# Tuning a helical minibinder against an HPt domain

The target was an HPt domain-containing protein from Rhodobacterales, and the sequence used may be just one domain of it. Its binding site was a largely helical surface with an adjoining loop near the C-terminus, mixing hydrophobic side chains with several acidic ones. All structures and binding outcomes here were computational predictions from modelled interfaces, not measurements.

Target sequence: MAPVERPAMNTAQIETLCCDLGPNAAEDVVCRAMEELAQRLCIIQRQASAGPQEDMHKGLKALAAIADQIGLCTLSRVAHDVMTCIEYGDRVAEAATLARLTRTGERSLTELWDISAFSL

Starting binder, 72 residues: MEEERRRREEEFRRELAELLERFQDGELSRRQLKEEFRRILEAARENGLDALHAFFDFFSMFREFRRRRRRQ

A model of the two together, with the target as the first chain:
């Protein structure tokens, strides 16, 4: 039996941000991260079609760092998997793993939005 | 073809802007905002819009909305 895929995020890291920064500053970090993650995923999709592999690798590294900051562990792991595919020159695995990155990114943003507590 | 896609994207952005204005005006609860955004996103996907671009547009608007409130 294939396991059900785990939640895209670790809520403990969001709680740590709130403790360290206070709830308003933590929300700002999360909101900025959501925007930056979406932007970087859009750029990576374009680079996968036509861009230099070096630029995509740098973008993936930045994406993974942002994902780690807010507890999106699955997204970070998939981003590293794509980087590994690039490093080994395995273009078939790269294409498949990029598709997984896109799906994981959409799910991660949806879950983060669903559990976000935005105050006015 | 490209004009039609751009028109659909503009309509999507307008819907998001109106949603956020209603939220700012107190017409929507936080739960209603989340529900309405998901509905608009699902409709955009059915019209062939890129979900990641939709998220980017929304979060950009939402961050600007929050930034304006903090200046008050």
């Amino acid at each position: 039996m294939a396991p059900v895929e785990r939640p895209a995020m670790n809520t403990a890291q969001i709680e740590t941000l709130c403790c360290d920064l206070g709830p308003n500053a933590a929300e700002d970090v999360v909101c900025r991260a959501m925007e930056e993650l979406a932007q970087r995923l859009c750029i990576i999709q374009r680079q996968a079609s036509a861009g230099p592999q070096e630029d995509m690798h740098k973008g993936l590294k930045a994406l993974a760092a942002i994902a780690d900051q807010i507890g999106l562990c699955t997204l970070s792991r998939v981003a590293h998997d794509v980087m590994t595919c690039i490093e080994y020159g395995d273009r078939v695995a790269e294409a498949a793993t990029l598709a997984r990155l896109t799906r994981t990114g959409e799910r991660s943003l949806t879950e983060l939005w669903d559990i976000s507590a935005f105050s006015l | 073809m490209e004009e039609e896609r751009r028109r659909r994207e503009e309509e999507f952005r307008r819907e998001l802007a109106e949603l956020l204005e209603r939220f700012q005006d107190g017409e929507l609860s936080r739960r209603q905002l989340k529900e309405e955004f998901r509905r608009i996103l699902e409709a955009a996907r059915e019209n062939g819009l890129d979900a990641l671009h939709a998220f980017f547009d929304f979060f950009s608007m939402f961050r600007e909305f929050r930034r304006r409130r903090r200046r008050q």

The binder faced the target mainly with its second and third helices. Helix 2 ran past the target's Trp113 and Asp114, while helix 3 stretched from the target's Glu106 and Cys42 toward its Asp28. Each design made substitutions in the parent, the best binder up to that point.

## 1. Leu52→Ala + Phe56→Tyr

In helix 3, Leu52 touched the target's Leu41 and Glu106, and Phe56 lay against its Glu35, Ala38 and Gln39. The calculation favored the substituted design, which became the parent.

Ala52 kept only the target's Leu41, while Tyr56 had the same neighbors as before. Elsewhere, the binder's Phe62 reached the target's Trp113. A hydroxyl may suit the partly polar surroundings of position 56, but neither substitution was tested alone.

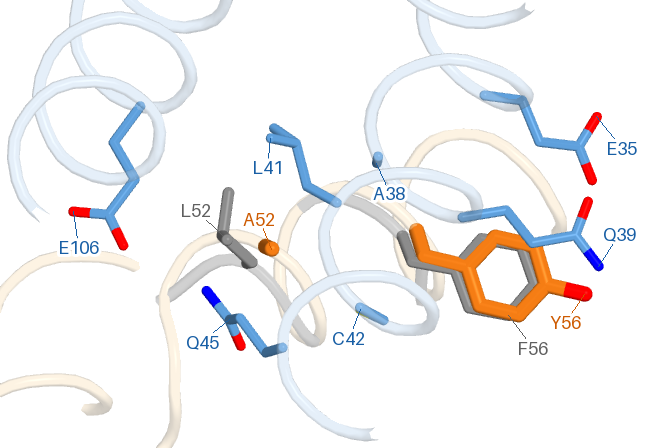
Leu52→Ala and Phe56→Tyr near the target's Glu35, Gln39, Leu41 and Glu106, with old side chains in gray, new ones in orange and target residues in blue. In every panel, a dashed line is a polar contact in that particular model; the text follows the consensus of the predictions, so the two can differ.

## 2. Arg38→His + Asp50→Asn

Arg38, in helix 2, formed a salt bridge with the target's Asp114, and the loop residue Asp50 had started out near the like-charged Glu106 of the target. This design was predicted to bind more weakly and was set aside.

His38 hydrogen-bonded to Asp114 and touched the target's Thr110, while Asn50 hydrogen-bonded to its Gln45. Histidine is mostly uncharged at neutral pH, so losing the salt bridge may have outweighed these gains in this parent.

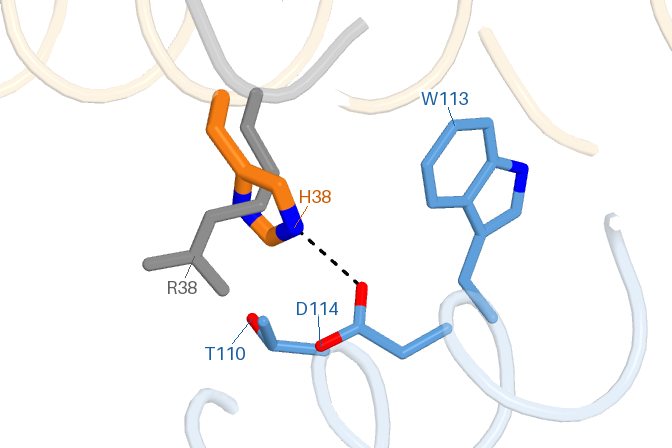
Arg38→His beside the target's Thr110, Trp113 and Asp114.

## 3. Phe37→Leu + Arg38→His

Phe37 rested against the target's Trp113, next to the salt bridge from Arg38 to the target's Asp114. The predicted effect was negative, so the parent stayed.

Leu37 made no consistent contact, and His38 touched only the target's Thr110. Helix 2 had given up both an aromatic contact and a charge pair, and either could have mattered.

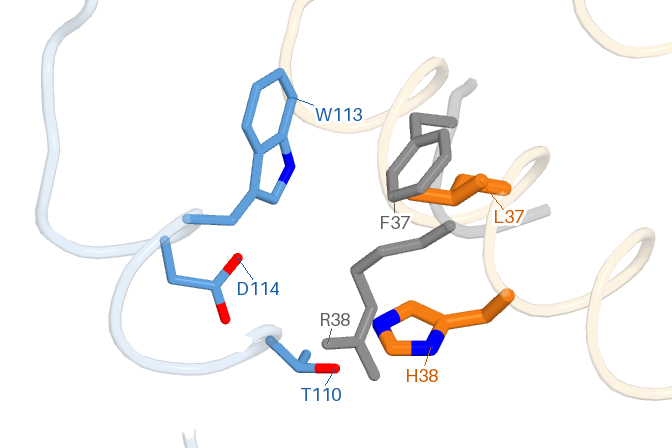
Phe37→Leu and Arg38→His near the target's Thr110, Trp113 and Asp114.

## 4. Ala52→Lys + Tyr56→Leu

Ala52 touched just the target's Leu41, whereas Tyr56 covered its Glu35, Ala38 and Gln39. Predicted binding was essentially unchanged, and neither substitution was kept.

Lys52 extended along the target's Leu41 and Cys42, hydrogen-bonded to Gln45 and formed a salt bridge with Glu106. Leu56 retained only Gln39, and the binder's Ser60 lost its hydrogen bond to the target's Glu35. A gain at 52 may have cancelled a loss at 56.

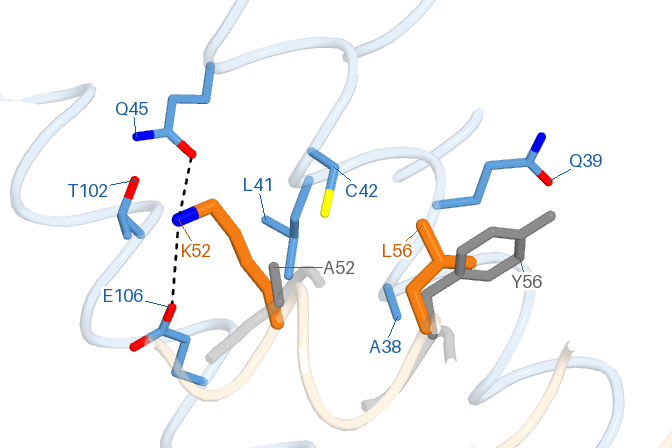
Ala52→Lys and Tyr56→Leu among the target's Gln39, Leu41, Cys42, Gln45 and Glu106.

## 5. Glu46→Arg

Glu46, in helix 2, had no persistent contact with the target. The arginine version was expected to be a weaker binder and was dropped.

Arg46 made no lasting contact either, though the binder's His53 lost touch with the target's Cys42. The contacts offered no clear explanation; the charge reversal may have acted within the binder itself.

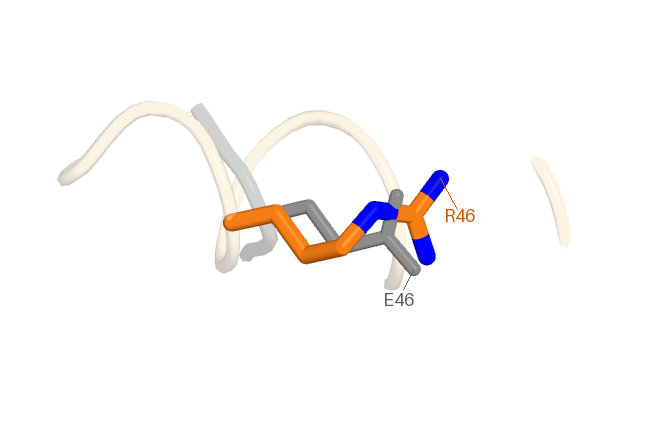
Glu46→Arg, with no target residue close enough to be drawn.

## 6. Ala52→Met + Phe55→Leu

Ala52 still reached only the target's Leu41, and Phe55, a turn along helix 3, sat against its Leu109 and Thr110. The resulting design was predicted to bind more tightly and took over as parent.

Met52 spread across the target's Ala38, Leu41, Cys42, Gly105 and Glu106, while Leu55 preserved the phenylalanine's contacts. A long, flexible side chain plausibly filled the space between the target's helices, although the smaller residue at 55 may also have helped.

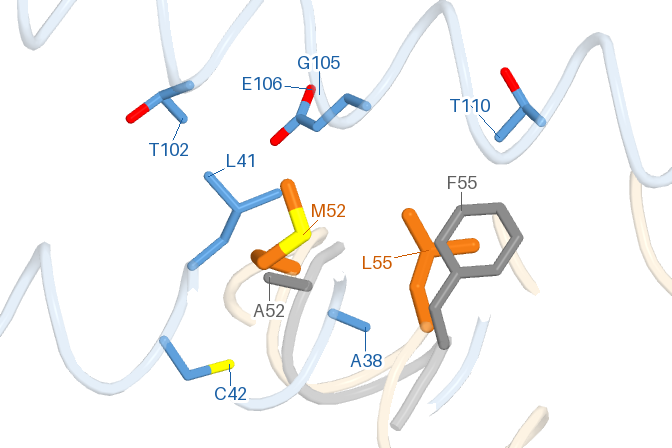
Ala52→Met and Phe55→Leu with the target's Ala38, Leu41, Cys42, Gly105, Glu106 and Thr110.

## 7. Met52→Phe + Phe59→Ser

Met52 lay between the target's Leu41 and Glu106. Phe59, in the middle of helix 3, contacted its Met34, Glu35, Leu109 and Trp113. The calculation strongly disfavored this design, and it went no further.

Phe52 remained well surrounded, losing the target's Ala38 but adding Gln45 and Thr102. Ser59 kept only Glu35. Uncovering the hydrophobic patch beneath position 59 was the likelier cause, though a rigid ring at 52 could have contributed.

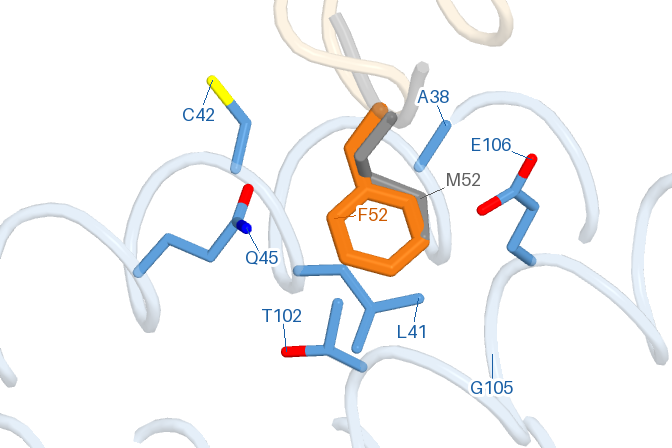
Met52→Phe among the target's Leu41, Cys42, Gln45, Thr102, Gly105 and Glu106.

## 8. Arg38→Lys + Arg63→Leu

Arg38 paired with the target's Asp114. Arg63, in helix 3, lay along the target's Cys31 and Arg32 and formed a salt bridge with its Glu35. Weaker binding was predicted, and both arginines stayed.

Lys38 preserved the bridge to Asp114. Leu63 still touched Arg32 and Glu35, but it lost Cys31 and had no charge to offer the glutamate, which probably accounted for some of the decline.

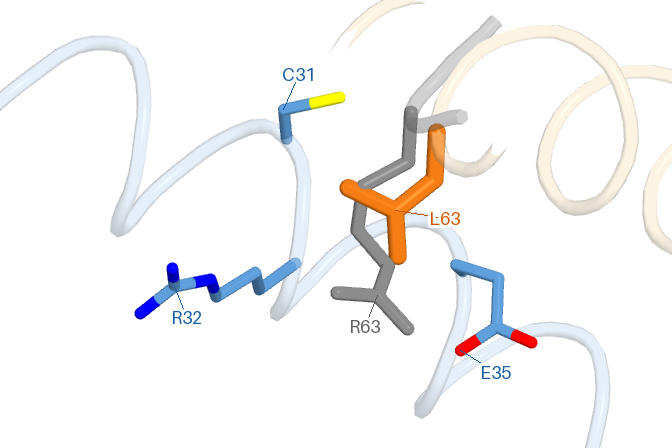
Arg63→Leu beside the target's Cys31, Arg32 and Glu35.

## 9. Leu55→Phe + Phe62→His

Leu55 touched the target's Leu109 and Thr110, while Phe62 nestled among its Cys31, Trp113, Phe118 and Leu120. The predicted effect was large and negative, leaving the parent in place.

Phe55 had the same partners as the leucine, but His62 held on to Phe118 alone. The binder's Met52, Phe59 and Arg63 also lost contacts. Earlier parents had tolerated Phe55, so suspicion fell mainly on placing a polar ring in the hydrophobic setting of 62.

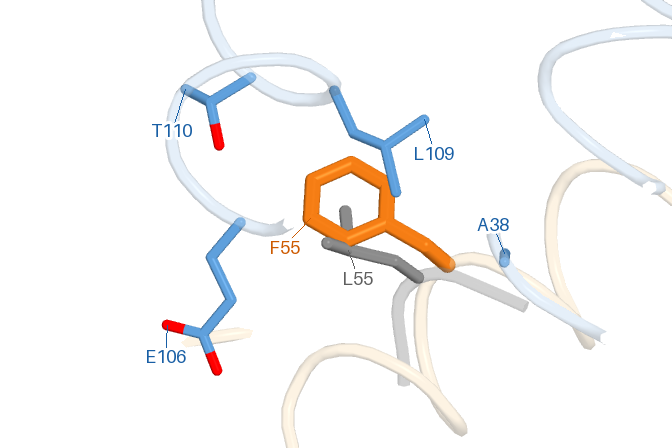
Leu55→Phe near the target's Ala38, Glu106, Leu109 and Thr110.

## 10. Ala51→Leu + Phe65→Leu

Near opposite ends of helix 3, Ala51 touched the target's Glu106 and Phe65 only grazed its Leu120. The calculation had no real preference, so the parent was retained.

Each leucine reproduced its predecessor's contact without finding another partner. Both positions seemed peripheral enough to tolerate a change in size.

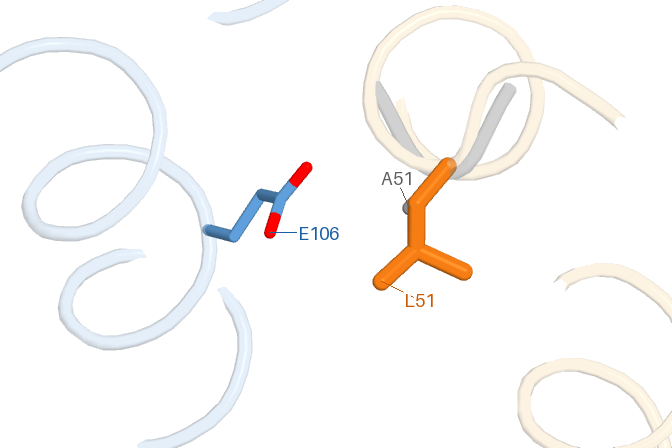
Ala51→Leu beside the target's Glu106.

## 11. Arg30→Gln

Arg30, early in helix 2, hydrogen-bonded to the backbone of Phe118 in the target's loop. With glutamine there, the design was expected to be a stronger binder, and it became the new parent.

Gln30 kept the hydrogen bond and also settled against the target's Ala117 and Phe118. A backbone partner needs no charge, and the shorter, neutral side chain apparently fitted the loop more closely.

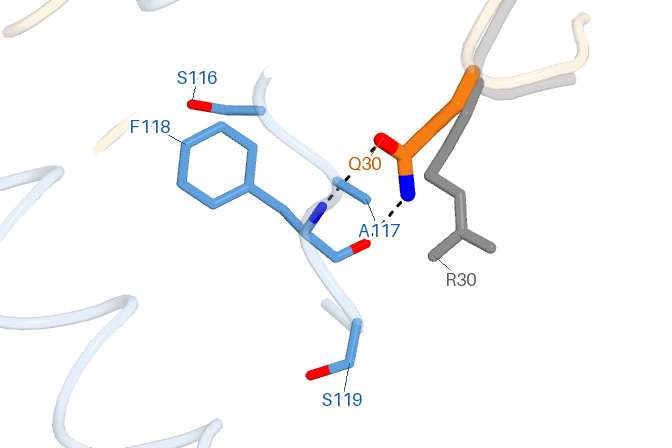
Arg30→Gln along the target's Ser116, Ala117, Phe118 and Ser119.

## 12. Phe37→Leu + Arg38→His

This pair returned in the updated parent, where Phe37 still met the target's Trp113 and Arg38 still bridged to its Asp114. The calculation disfavored it, and it was discarded.

This time Leu37 reached Trp113 and His38 hydrogen-bonded to Asp114, but the binder's Gln30 and Ala51 lost contacts with the target's Ala117 and Glu106, respectively. Keeping the same partners seemed insufficient with a smaller hydrophobic group and no salt bridge.

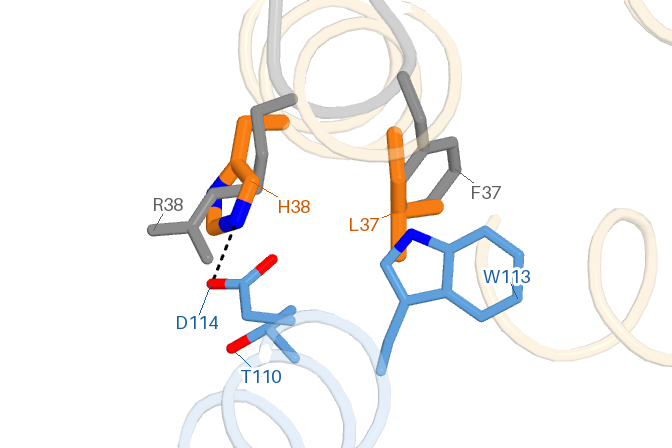
Phe37→Leu and Arg38→His with the target's Thr110, Trp113 and Asp114.

## 13. Leu41→Tyr + Tyr56→Trp

The binder's Leu41, in helix 2, just brushed the target's Thr110, and Tyr56 lay over the target's Glu35, Ala38 and Gln39. The predicted effect was positive, and both substitutions were carried forward.

Tyr41 leaned against the target's Thr110 and Glu106 and hydrogen-bonded to the latter. Trp56 traded Glu35 for the target's Cys42. Tyrosine offers both reach and a hydroxyl suited to a carboxylate, a plausible source of the gain, though the two effects were not separated.

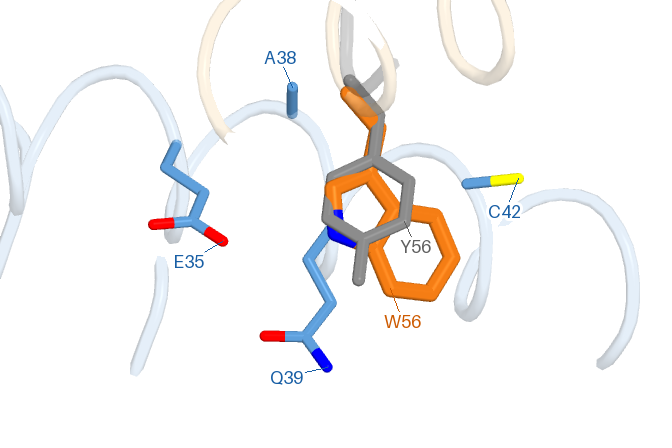
Tyr56→Trp over the target's Glu35, Ala38, Gln39 and Cys42.

## 14. Arg38→Lys + Leu55→His

Arg38 now touched the target's Thr110 as well as pairing with Asp114, and Leu55 contacted its Glu106, Leu109 and Thr110. This design was predicted to bind more weakly and was not adopted.

Lys38 kept the salt bridge, but both it and the binder's Tyr41 lost contact with Thr110. His55 touched Leu109 and hydrogen-bonded to Thr110. That bond may have been poor compensation for the lost nonpolar contact, although lysine could share the blame.

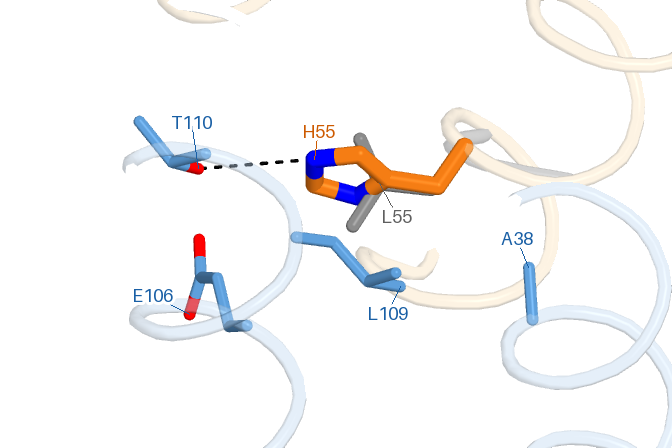
Leu55→His near the target's Ala38, Glu106, Leu109 and Thr110.

## 15. Arg38→His + Asp50→Asn

The pair from design 2 met a different parent, with Arg38 against the target's Thr110 and Asp114, and Asp50 already hydrogen-bonded to its Gln45. The predicted effect was neutral, and the parent stood.

His38 hydrogen-bonded to Asp114, and Asn50 kept the bond to Gln45. The salt bridge may have mattered less in this more developed interface, but the contacts did not show why the outcome differed from design 2.

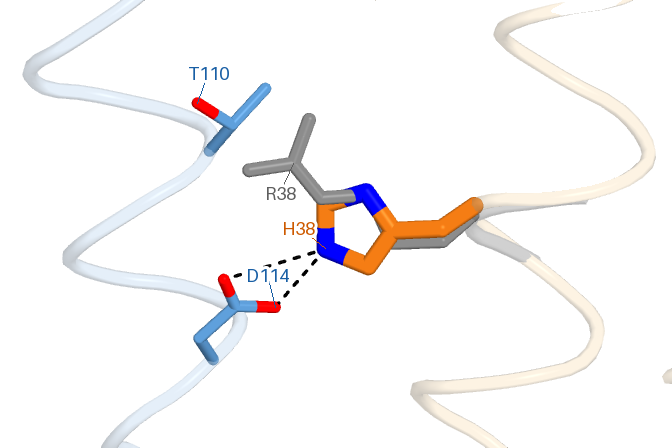
Arg38→His beside the target's Thr110 and Asp114.

## 16. Arg38→His + Trp56→Tyr

Arg38 bridged to the target's Asp114, and Trp56 covered its Ala38, Gln39 and Cys42. The design was expected to bind about as well as the parent, which it did not replace.

His38 had no stable target contact, and Tyr56 returned to the target's Glu35, Ala38 and Gln39. This suggested that neither Arg38 nor Trp56 was essential here, and that Tyr41 may have supplied much of the gain in design 13.

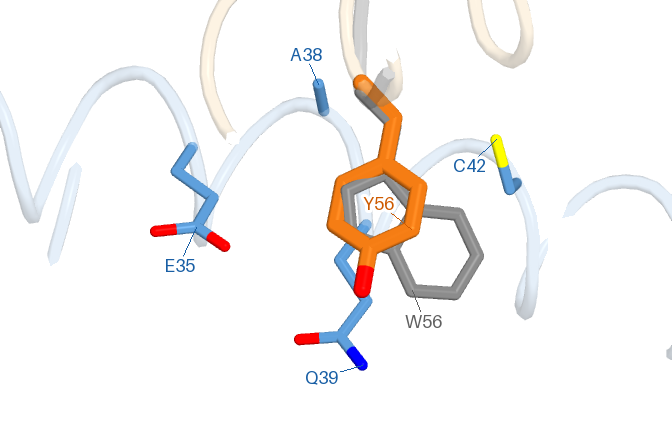
Trp56→Tyr with the target's Glu35, Ala38, Gln39 and Cys42.

## The final design and what this target wants

Design 13 was the best overall. It differed from the start by Arg30→Gln + Leu41→Tyr + Leu52→Met + Phe55→Leu + Phe56→Trp, had a confidently modelled interface, and was predicted to bind far more tightly.

Final binder: MEEERRRREEEFRRELAELLERFQDGELSQRQLKEEFRRIYEAARENGLDAMHALWDFFSMFREFRRRRRRQ

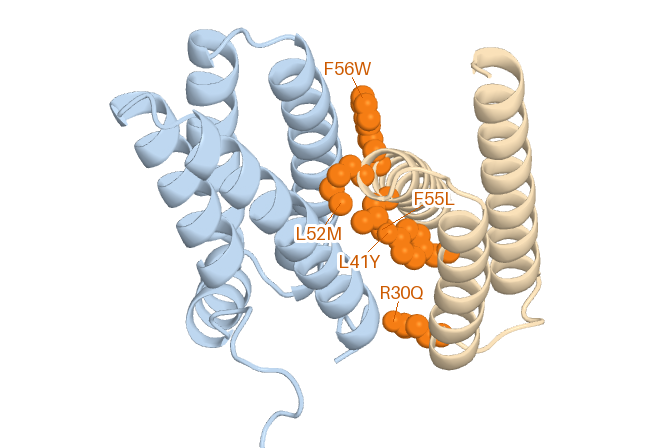
The final complex, with the target in pale blue, the binder in pale orange and side chains that differ from the start as orange spheres.

Most substitutions came in pairs, so preferences at single positions remained inferences. At the center, the predictions favored binder phenylalanines at 37, 59 and 62, gathered around the target's Trp113 and its hydrophobic neighbors. They also favored a long, flexible methionine at 52 near the target's Leu41 and Cys42, a leucine at 55 against its Leu109, and tyrosine or tryptophan at 56 over its Ala38 and Gln39.

Around that core, the predictions favored glutamine at binder position 30 for the target's loop backbone and tyrosine at 41 for its Glu106. Arginines at 45, 63, 66 and 70 paired with the target's acidic residues, though only 63 was varied. Arg38 was a reasonable partner for the target's Asp114 but appeared dispensable in the last parent, and positions 51 and 65 tolerated leucine.

The predictions argued most strongly against designs with small or polar residues at 59 or 62. They also disfavored those carrying Leu37, His55 or Leu63, and Arg46 showed that even a position with no steady target contact could cost predicted affinity.